# Mutating a minibinder against a LuxR family regulator

The starting design is a 67-residue minibinder that lays two helices against its target, a LuxR family transcriptional regulator from Mycobacteriales. All structures and binding outcomes described here are computed, not measured.

Target sequence: MRRPEVLPGPRPELSEREVEVLIAWLACDSKREVTERLFLADSTVSTYIQRVRSKYDAVGRPARTKVRLLIRAVEDGYIGLDDL

Starting design: DDDDEDLSDFAERRARFLRILRREFAREIERGEIDDGDAEELAREMRRFIRRLERLAERADRRARRR

Structure prediction before any mutation:
């Protein structure tokens, strides 16, 4: 299953594009590597990450750091170990 | 053969994930992006999460090795 149902609490609704950008950003060491892999502008990547963070904040599960966001995304089933 | 490779592959993917997680945590501390109290809470959350992954890995291992 690409997104197993893991519900430790309310999870945000992320679009497929948001999940795609999130996976690349977490797996890569730099935002530049993400832009090269996805053929997106740097500002576009930042916009998607900010949206994801805002959505987690809105459900009361803020993920202000990359580590917290990684944990949240795996807990919610948006990211599998295969993705990294 | 493929079953053994699947178990080893899962363990390897988990180990890579944990390395990423630990490196990012260390970077955040080094950069001063989190304070000591917040860092301790995050470390506990990480350990809890890692144990959860380990339990899932043990389940998968048992299923792959069933009689």
């Amino acid at each position: 299953m690409r997104r197993p149902e893991v519900l430790p609490g309310p999870r945000p609704e992320l679009s497929e594009r948001e999940v795609e950008v999130l996976i690349a950003w977490l797996a890569c060491d730099s935002k530049r590597e993400v832009t090269e892999r996805l053929f997106l502008a740097d500002s576009t990547v930042s916009t998607y990450i900010q949206r994801v963070r805002s959505k987690y904040d809105a459900v009361g599960r803020p993920a202000r750091t990359k580590v917290r966001l990684l944990i949240r995304a795996v807990e919610d089933g948006y990211i599998g170990l295969d993705d990294l | 053969d493929d079953d053994d490779e699947d178990l080893s592959d899962f363990a390897e993917r988990r180990a890579r994930f944990l390395r990423i997680l630990r490196r990012e945590f260390a970077r955040e501390i080094e950069r001063g992006e989190i304070d000591d109290g917040d860092a301790e809470e995050l470390a506990r959350e990480m350990r809890r999460f890692i144990r959860r992954l380990e339990r899932l890995a043990e389940r998968a291992d048992r299923r792959a090795r069933r009689r």

Binder residues F17, L21, L42, M46 and F49 cover a hydrophobic stretch of the target that includes V67, L70, I71 and V74. Binder E28 hydrogen bonds to target T65 and to the backbone of K66 and V67. Salt bridges join binder R13 to target D82, binder E24 to target K66, and binder E45 to target R68 and R72.

Each round mutates the running best, initially the starting design, and is compared with it. Mutations carry forward only when they improve on it.

## Round 1: E28D/M46R

What happens when E28D/M46R alters both binder helices?

Prediction: The variant is predicted to bind more weakly, and cannot be placed reliably on the target. Aspartate may be too short for the hydrogen bonds of binder E28, while arginine puts a charge where M46 meets the nonpolar target V67. Either could be responsible.

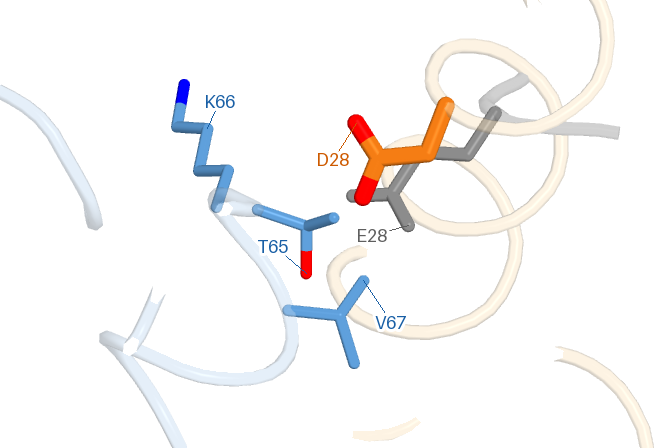
E28D, with the old side chain in gray, the new one in orange, and target T65, K66 and V67 in blue. The close-ups each come from a single predicted structure, whose polar contacts are dashed; the text goes by what most predictions agree on, which may be fewer bonds.

## Round 2: E24A

Does trimming a glutamate in the first helix, with E24A, matter?

Prediction: The mutation is predicted to be neutral. Alanine gives up the salt bridge to target K66 but still touches that residue, which suggests that the charge pair adds little.

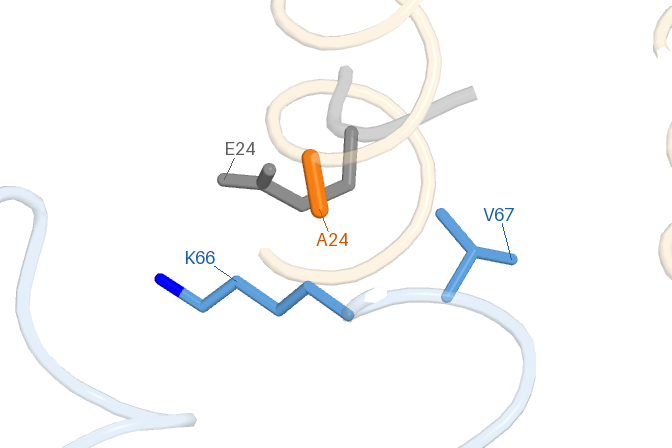
E24A beside target K66 and V67.

## Round 3: I34Q/L42V

How does the binder respond to I34Q in its loop and L42V in its second helix?

Prediction: The modelled interface is about as good as before. Glutamine, like isoleucine, only grazes target T65, and valine keeps leucine's contacts with target V67 and R68. Binder L21 loses touch with target I71 at no evident cost.

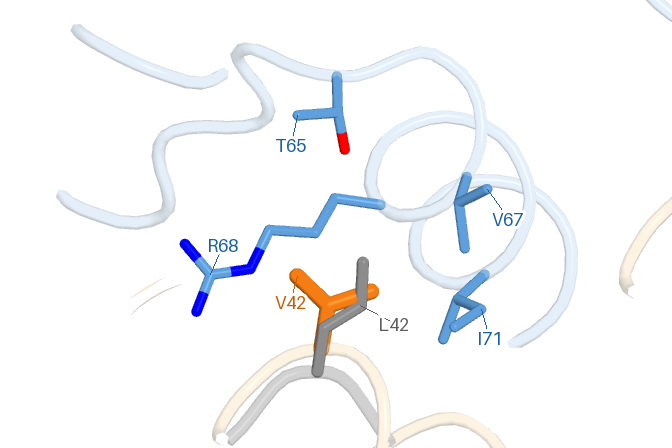
L42V with target T65, V67, R68 and I71.

## Round 4: R13M/F25I

What does R13M/F25I do in the first helix?

Prediction: The pair is predicted to destabilize the complex, and no dependable binding mode emerges. Methionine cannot form the salt bridge from binder R13 to target D82. Binder F25 only brushes target V67, but might support the binder's own fold. The two effects cannot be separated.

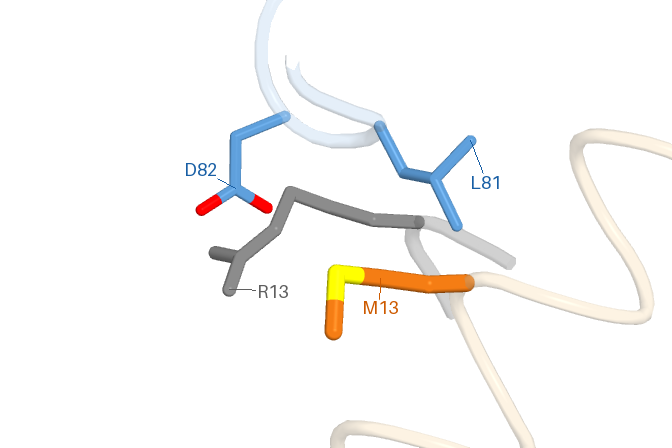
R13M near target L81 and D82.

## Round 5: R13E/L42I

What follows from a charge reversal, R13E, combined with L42I?

Prediction: Predicted binding is essentially unchanged. Binder E13 stays against target D82, although like charges now replace the salt bridge, so that bridge appears dispensable. Isoleucine retains target V67 and R68, while binder F25 gains packing against target V67 and binder E28 loses it.

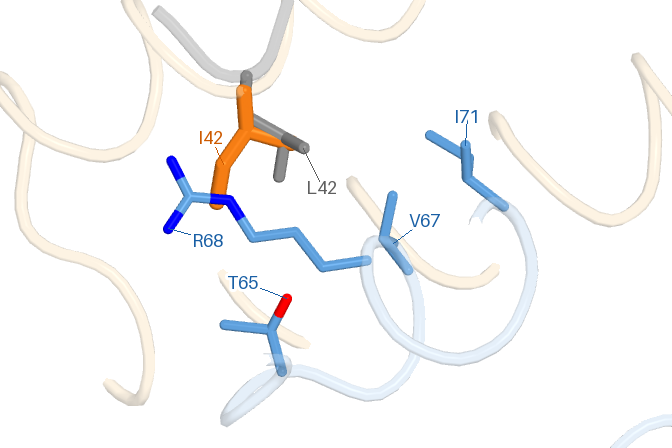
L42I among target T65, V67, R68 and I71.

## Round 6: L42F/F49Y

How do the larger side chains of L42F/F49Y fare in the second helix?

Prediction: This is a poorer predicted binder, with an uncertain position on the target. Phenylalanine may crowd target V67 and R68. Alternatively, the tyrosine hydroxyl may fit badly where binder F49 meets target I71, V74 and E75.

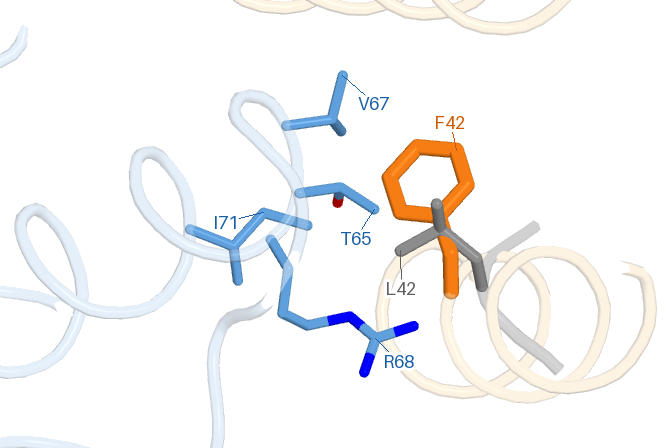
L42F with target T65, V67, R68 and I71.

## Round 7: F25R/E28Y

What is the effect of F25R/E28Y?

Prediction: The combination is predicted to be deleterious, and yields no trustworthy arrangement of the complex. Tyrosine probably cannot reproduce the hydrogen bonds from binder E28 to target T65, K66 and V67, and arginine brings charge near target V67. As in round 1, E28 is not the only suspect.

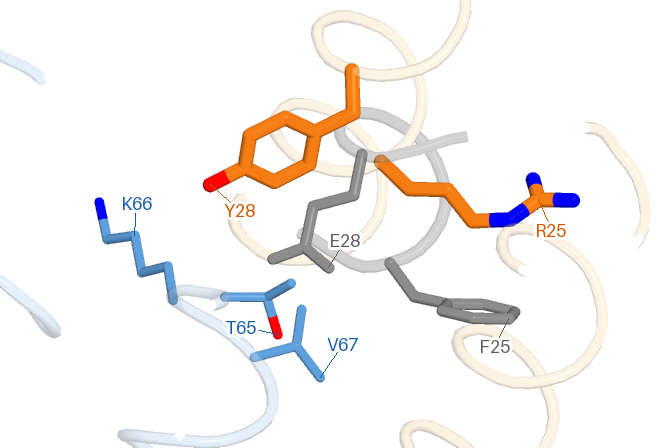
E28Y and F25R beside target T65, K66 and V67.

## Round 8: E24Q

Does E24Q, which removes a charge while preserving size, make a difference?

Prediction: The variant is predicted to bind about as tightly as the running best. Glutamine rests against target K66 without a salt bridge, and binder L21 slips away from target I71. Together with E24A, this suggests that binder position 24 needs no negative charge.

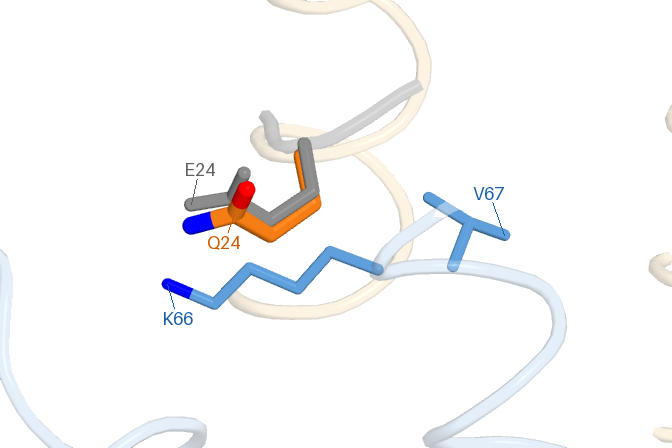
E24Q next to target K66 and V67.

## Round 9: R14E/R16K

What happens when R14E/R16K replaces two arginines of the first helix?

Prediction: The pair is predicted to be neutral. Binder position 14 only skims target L81 with either side chain. Lysine loses the hydrogen bond from binder R16 to the backbone of target L84 and finds no lasting partner, so that bond seems to matter little.

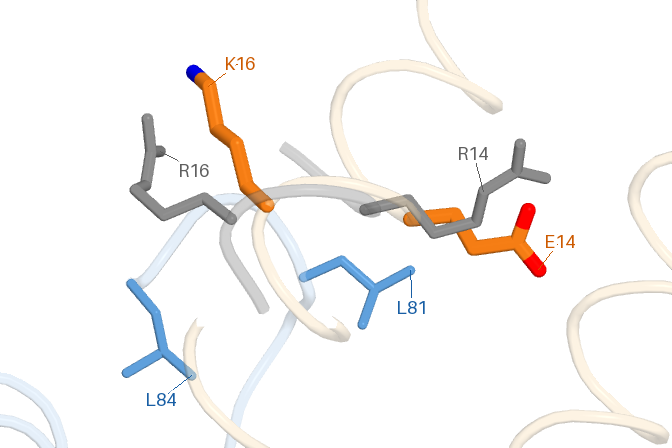
R16K and R14E with target L81 and L84.

## Round 10: L42I/R67Q

How does L42I behave alongside R67Q at the binder's C-terminus?

Prediction: The modelled interface holds steady. Isoleucine again covers target V67 and R68, though binder L21 loses contact with target I71. The binder's terminal residue has no stable contact with the target before or after.

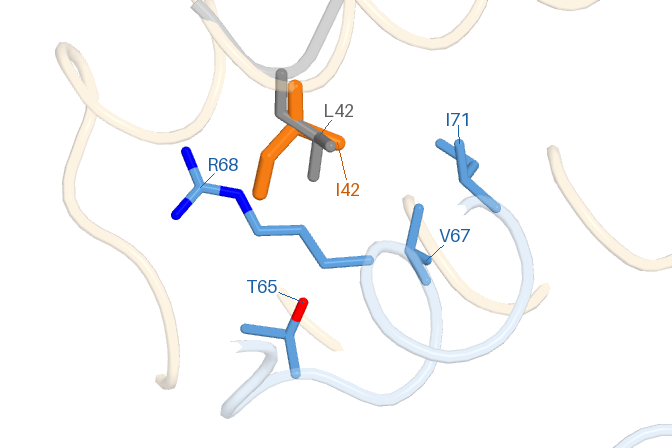
L42I near target T65, V67, R68 and I71.

## Round 11: F10Y/D38E

What do the conservative mutations F10Y/D38E do?

Prediction: The variant is predicted to bind more tightly and becomes the running best. Tyrosine lies against target L81, as phenylalanine does. Whereas binder D38 hardly reaches target R68, the longer E38 forms a salt bridge with target R64, and binder E33 gains a backbone hydrogen bond to the same arginine. Engaging R64 is a plausible cause, but F10Y may also contribute.

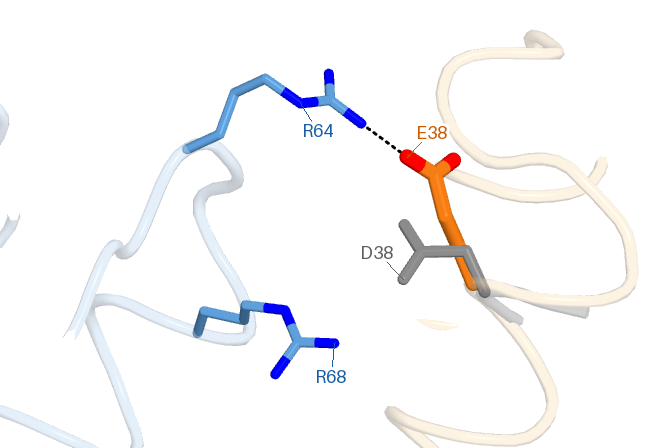
D38E with target R64 and R68.

## Round 12: E24M

What comes of placing a nonpolar side chain in the first helix with E24M?

Prediction: The mutation is predicted to stabilize the complex and is carried forward. Before the change, binder E24 contacts only target K66, by now without a salt bridge. Methionine reaches target L26, V67 and L70 as well. Its flexible chain seems to fill a hydrophobic patch for which alanine is too short and glutamine too polar.

Elsewhere, binder R13 parts from target L81, binder R23 loses a salt bridge to target D29, and binder E45 is no longer close to the like-charged target E75.

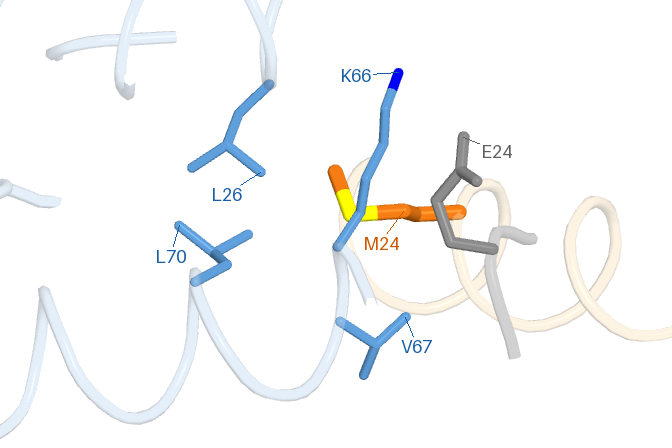
E24M among target L26, K66, V67 and L70.

## Round 13: E33D

Does shortening a loop side chain, with E33D, have an effect?

Prediction: The variant is a comparable predicted binder. Binder E33 has only a marginal contact with target R64 in the running best, and aspartate has no persistent contact at all. There is apparently little to lose here.

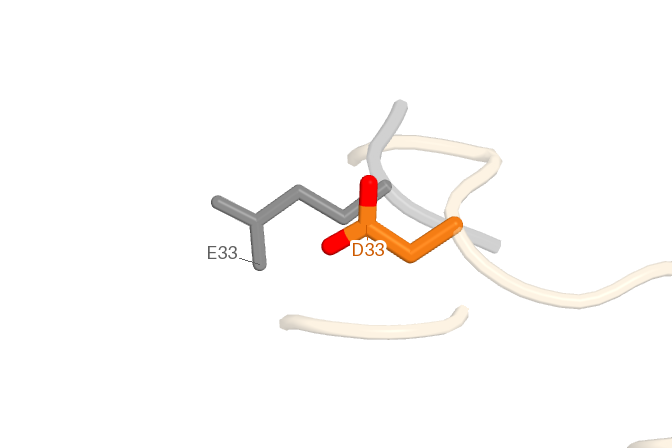
E33D, with no target residue near enough to be drawn.

## Round 14: R13K

What does exchanging one positive residue for another, R13K, change?

Prediction: The exchange is predicted to be neutral. Lysine preserves both the packing and the salt bridge with target D82, consistent with a site that has no special need for arginine.

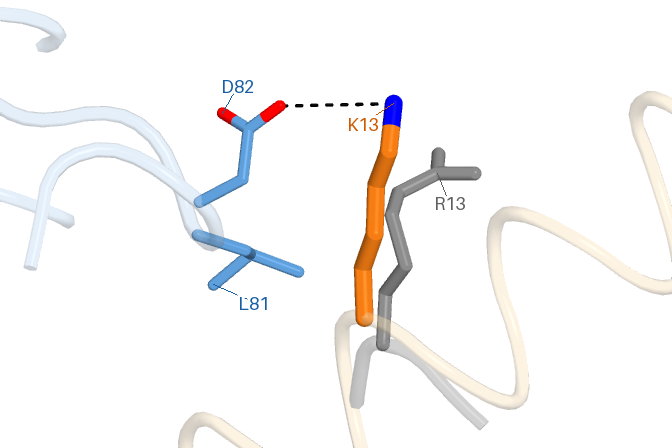
R13K beside target L81 and D82.

## Round 15: F17L

How does the complex respond when F17L trades a ring for an aliphatic chain?

Prediction: The modelled interface deteriorates. Leucine keeps target L70 and L81 and picks up L84, but loses V74. Binder R13 also regains target L81. Since this is a single mutation, the decline belongs to F17L, and the likely reason is that the ring spans the hydrophobic surface out to target V74 better than leucine can.

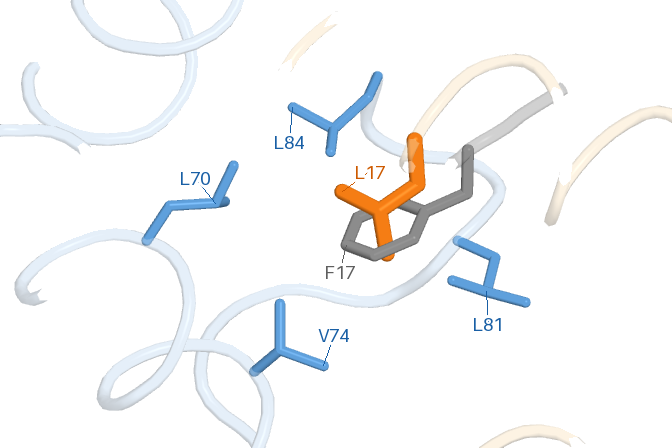
F17L with target L70, V74, L81 and L84.

## Round 16: R27K/F49V

What is the result of R27K/F49V?

Prediction: The variant is predicted to bind far more weakly. Lysine maintains the salt bridge from binder position 27 to target D29. Valine, however, touches only target E75, abandoning I71 and V74. That lost hydrophobic cover is the likelier cause, although it is not tested alone. New contacts from binder F25 to target V67 and binder E41 to target R68 do not compensate.

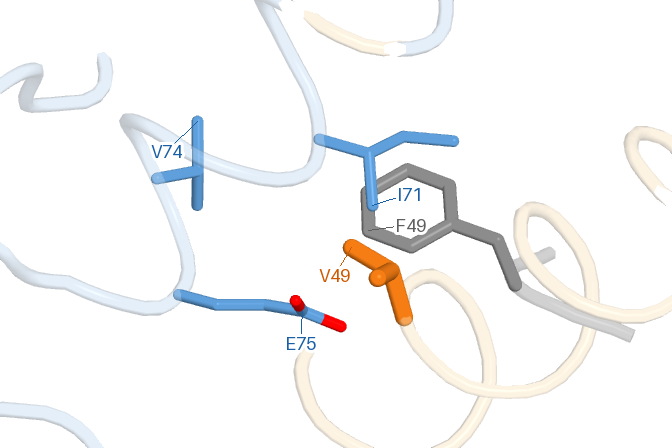
F49V near target I71, V74 and E75.

## Round 17: E28D/E45M

What happens when E28D/E45M replaces a glutamate in each helix?

Prediction: The pair is predicted to be deleterious. Aspartate loses the hydrogen bonds to the backbone of target K66 and V67 and scarcely reaches that segment. Methionine settles against target I71 and R72 but forfeits the salt bridges to R68 and R72. Either loss of polar contacts could explain the outcome.

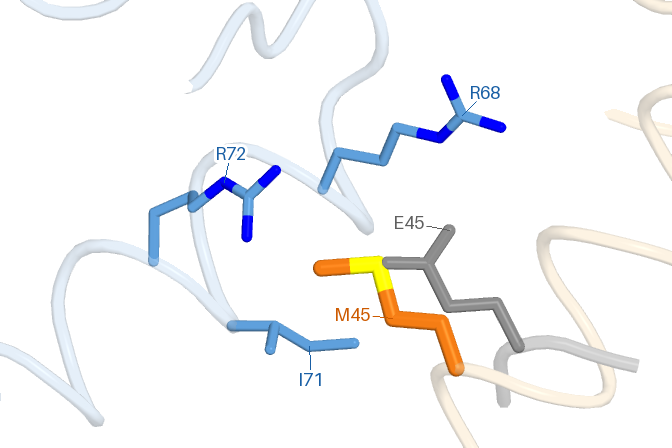
E45M with target R68, I71 and R72.

## Round 18: L21R/F49L

How does the binder fare with L21R/F49L?

Prediction: It is a far poorer predicted binder, and its placement on the target is unresolved. Arginine would bring a charge to where binder L21 meets the nonpolar target L70, and leucine may cover target I71 and V74 less fully than binder F49 does. Both could disrupt the hydrophobic centre.

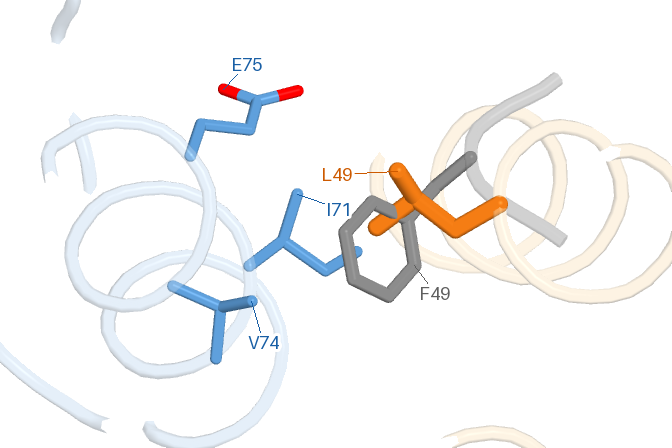
F49L, laid onto the earlier design's pose, with target I71, V74 and E75.

## Round 19: D2P/L42I

What does D2P, near the binder's N-terminus, do together with L42I?

Prediction: The combination is predicted to be beneficial and becomes the running best. Binder position 2 makes no lasting target contact in either form, and isoleucine keeps target V67 and R68. Binder F25 now meets target V67, binder E41 forms a salt bridge with target R68, and the packing of binder E28 shifts from target V67 to K66.

The mutated residues' own contacts do not explain the gain. L42I also appears in two neutral variants, so neither mutation can be credited alone.

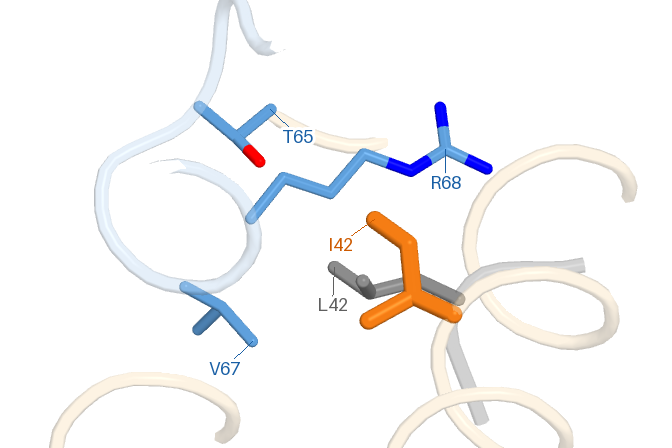
L42I beside target T65, V67 and R68.

## The final design: D2P/F10Y/E24M/D38E/L42I

The overall best design combines the mutations of rounds 11, 12 and 19. It is a far better predicted binder than the starting design, and its interface is modelled with confidence.

Final sequence: DPDDEDLSDYAERRARFLRILRRMFAREIERGEIDDGEAEEIAREMRRFIRRLERLAERADRRARRR

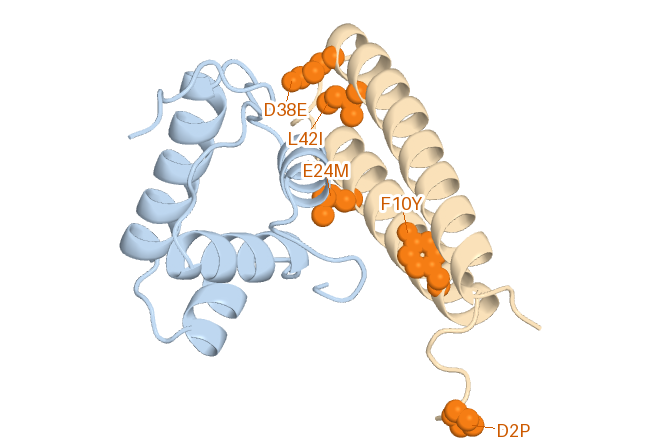
The whole final complex, with the target in pale blue, the binder in pale orange and the side chains that differ from the start as orange spheres.

## What this target wants from a binder

The predictions favor broad hydrophobic cover of target V67, L70, I71 and V74. The clearest evidence is for phenylalanine at binder position 17 and a long nonpolar side chain, methionine, at 24, which also reaches target L26. Binder F49, L21, F25 and M46 look worth keeping, although each is changed only alongside another mutation. Binder position 42 accepts leucine, valine or isoleucine.

Around that centre, the predictions favor glutamates facing the target's basic segment: binder E28 at the backbone of target K66 and V67, binder E38 at target R64, and binder E45 at target R68 and R72. This evidence also comes from paired mutations. Binder positions 14, 16, 33 and 34 tolerate the changes tried, and position 13 accepts either charge.

The changes to avoid are those that accompany weaker predicted binding: smaller side chains at binder positions 17 and 49, arginine at the nonpolar positions 21, 25 and 46, added bulk at 42 and 49 together, and replacement of E28 or E45.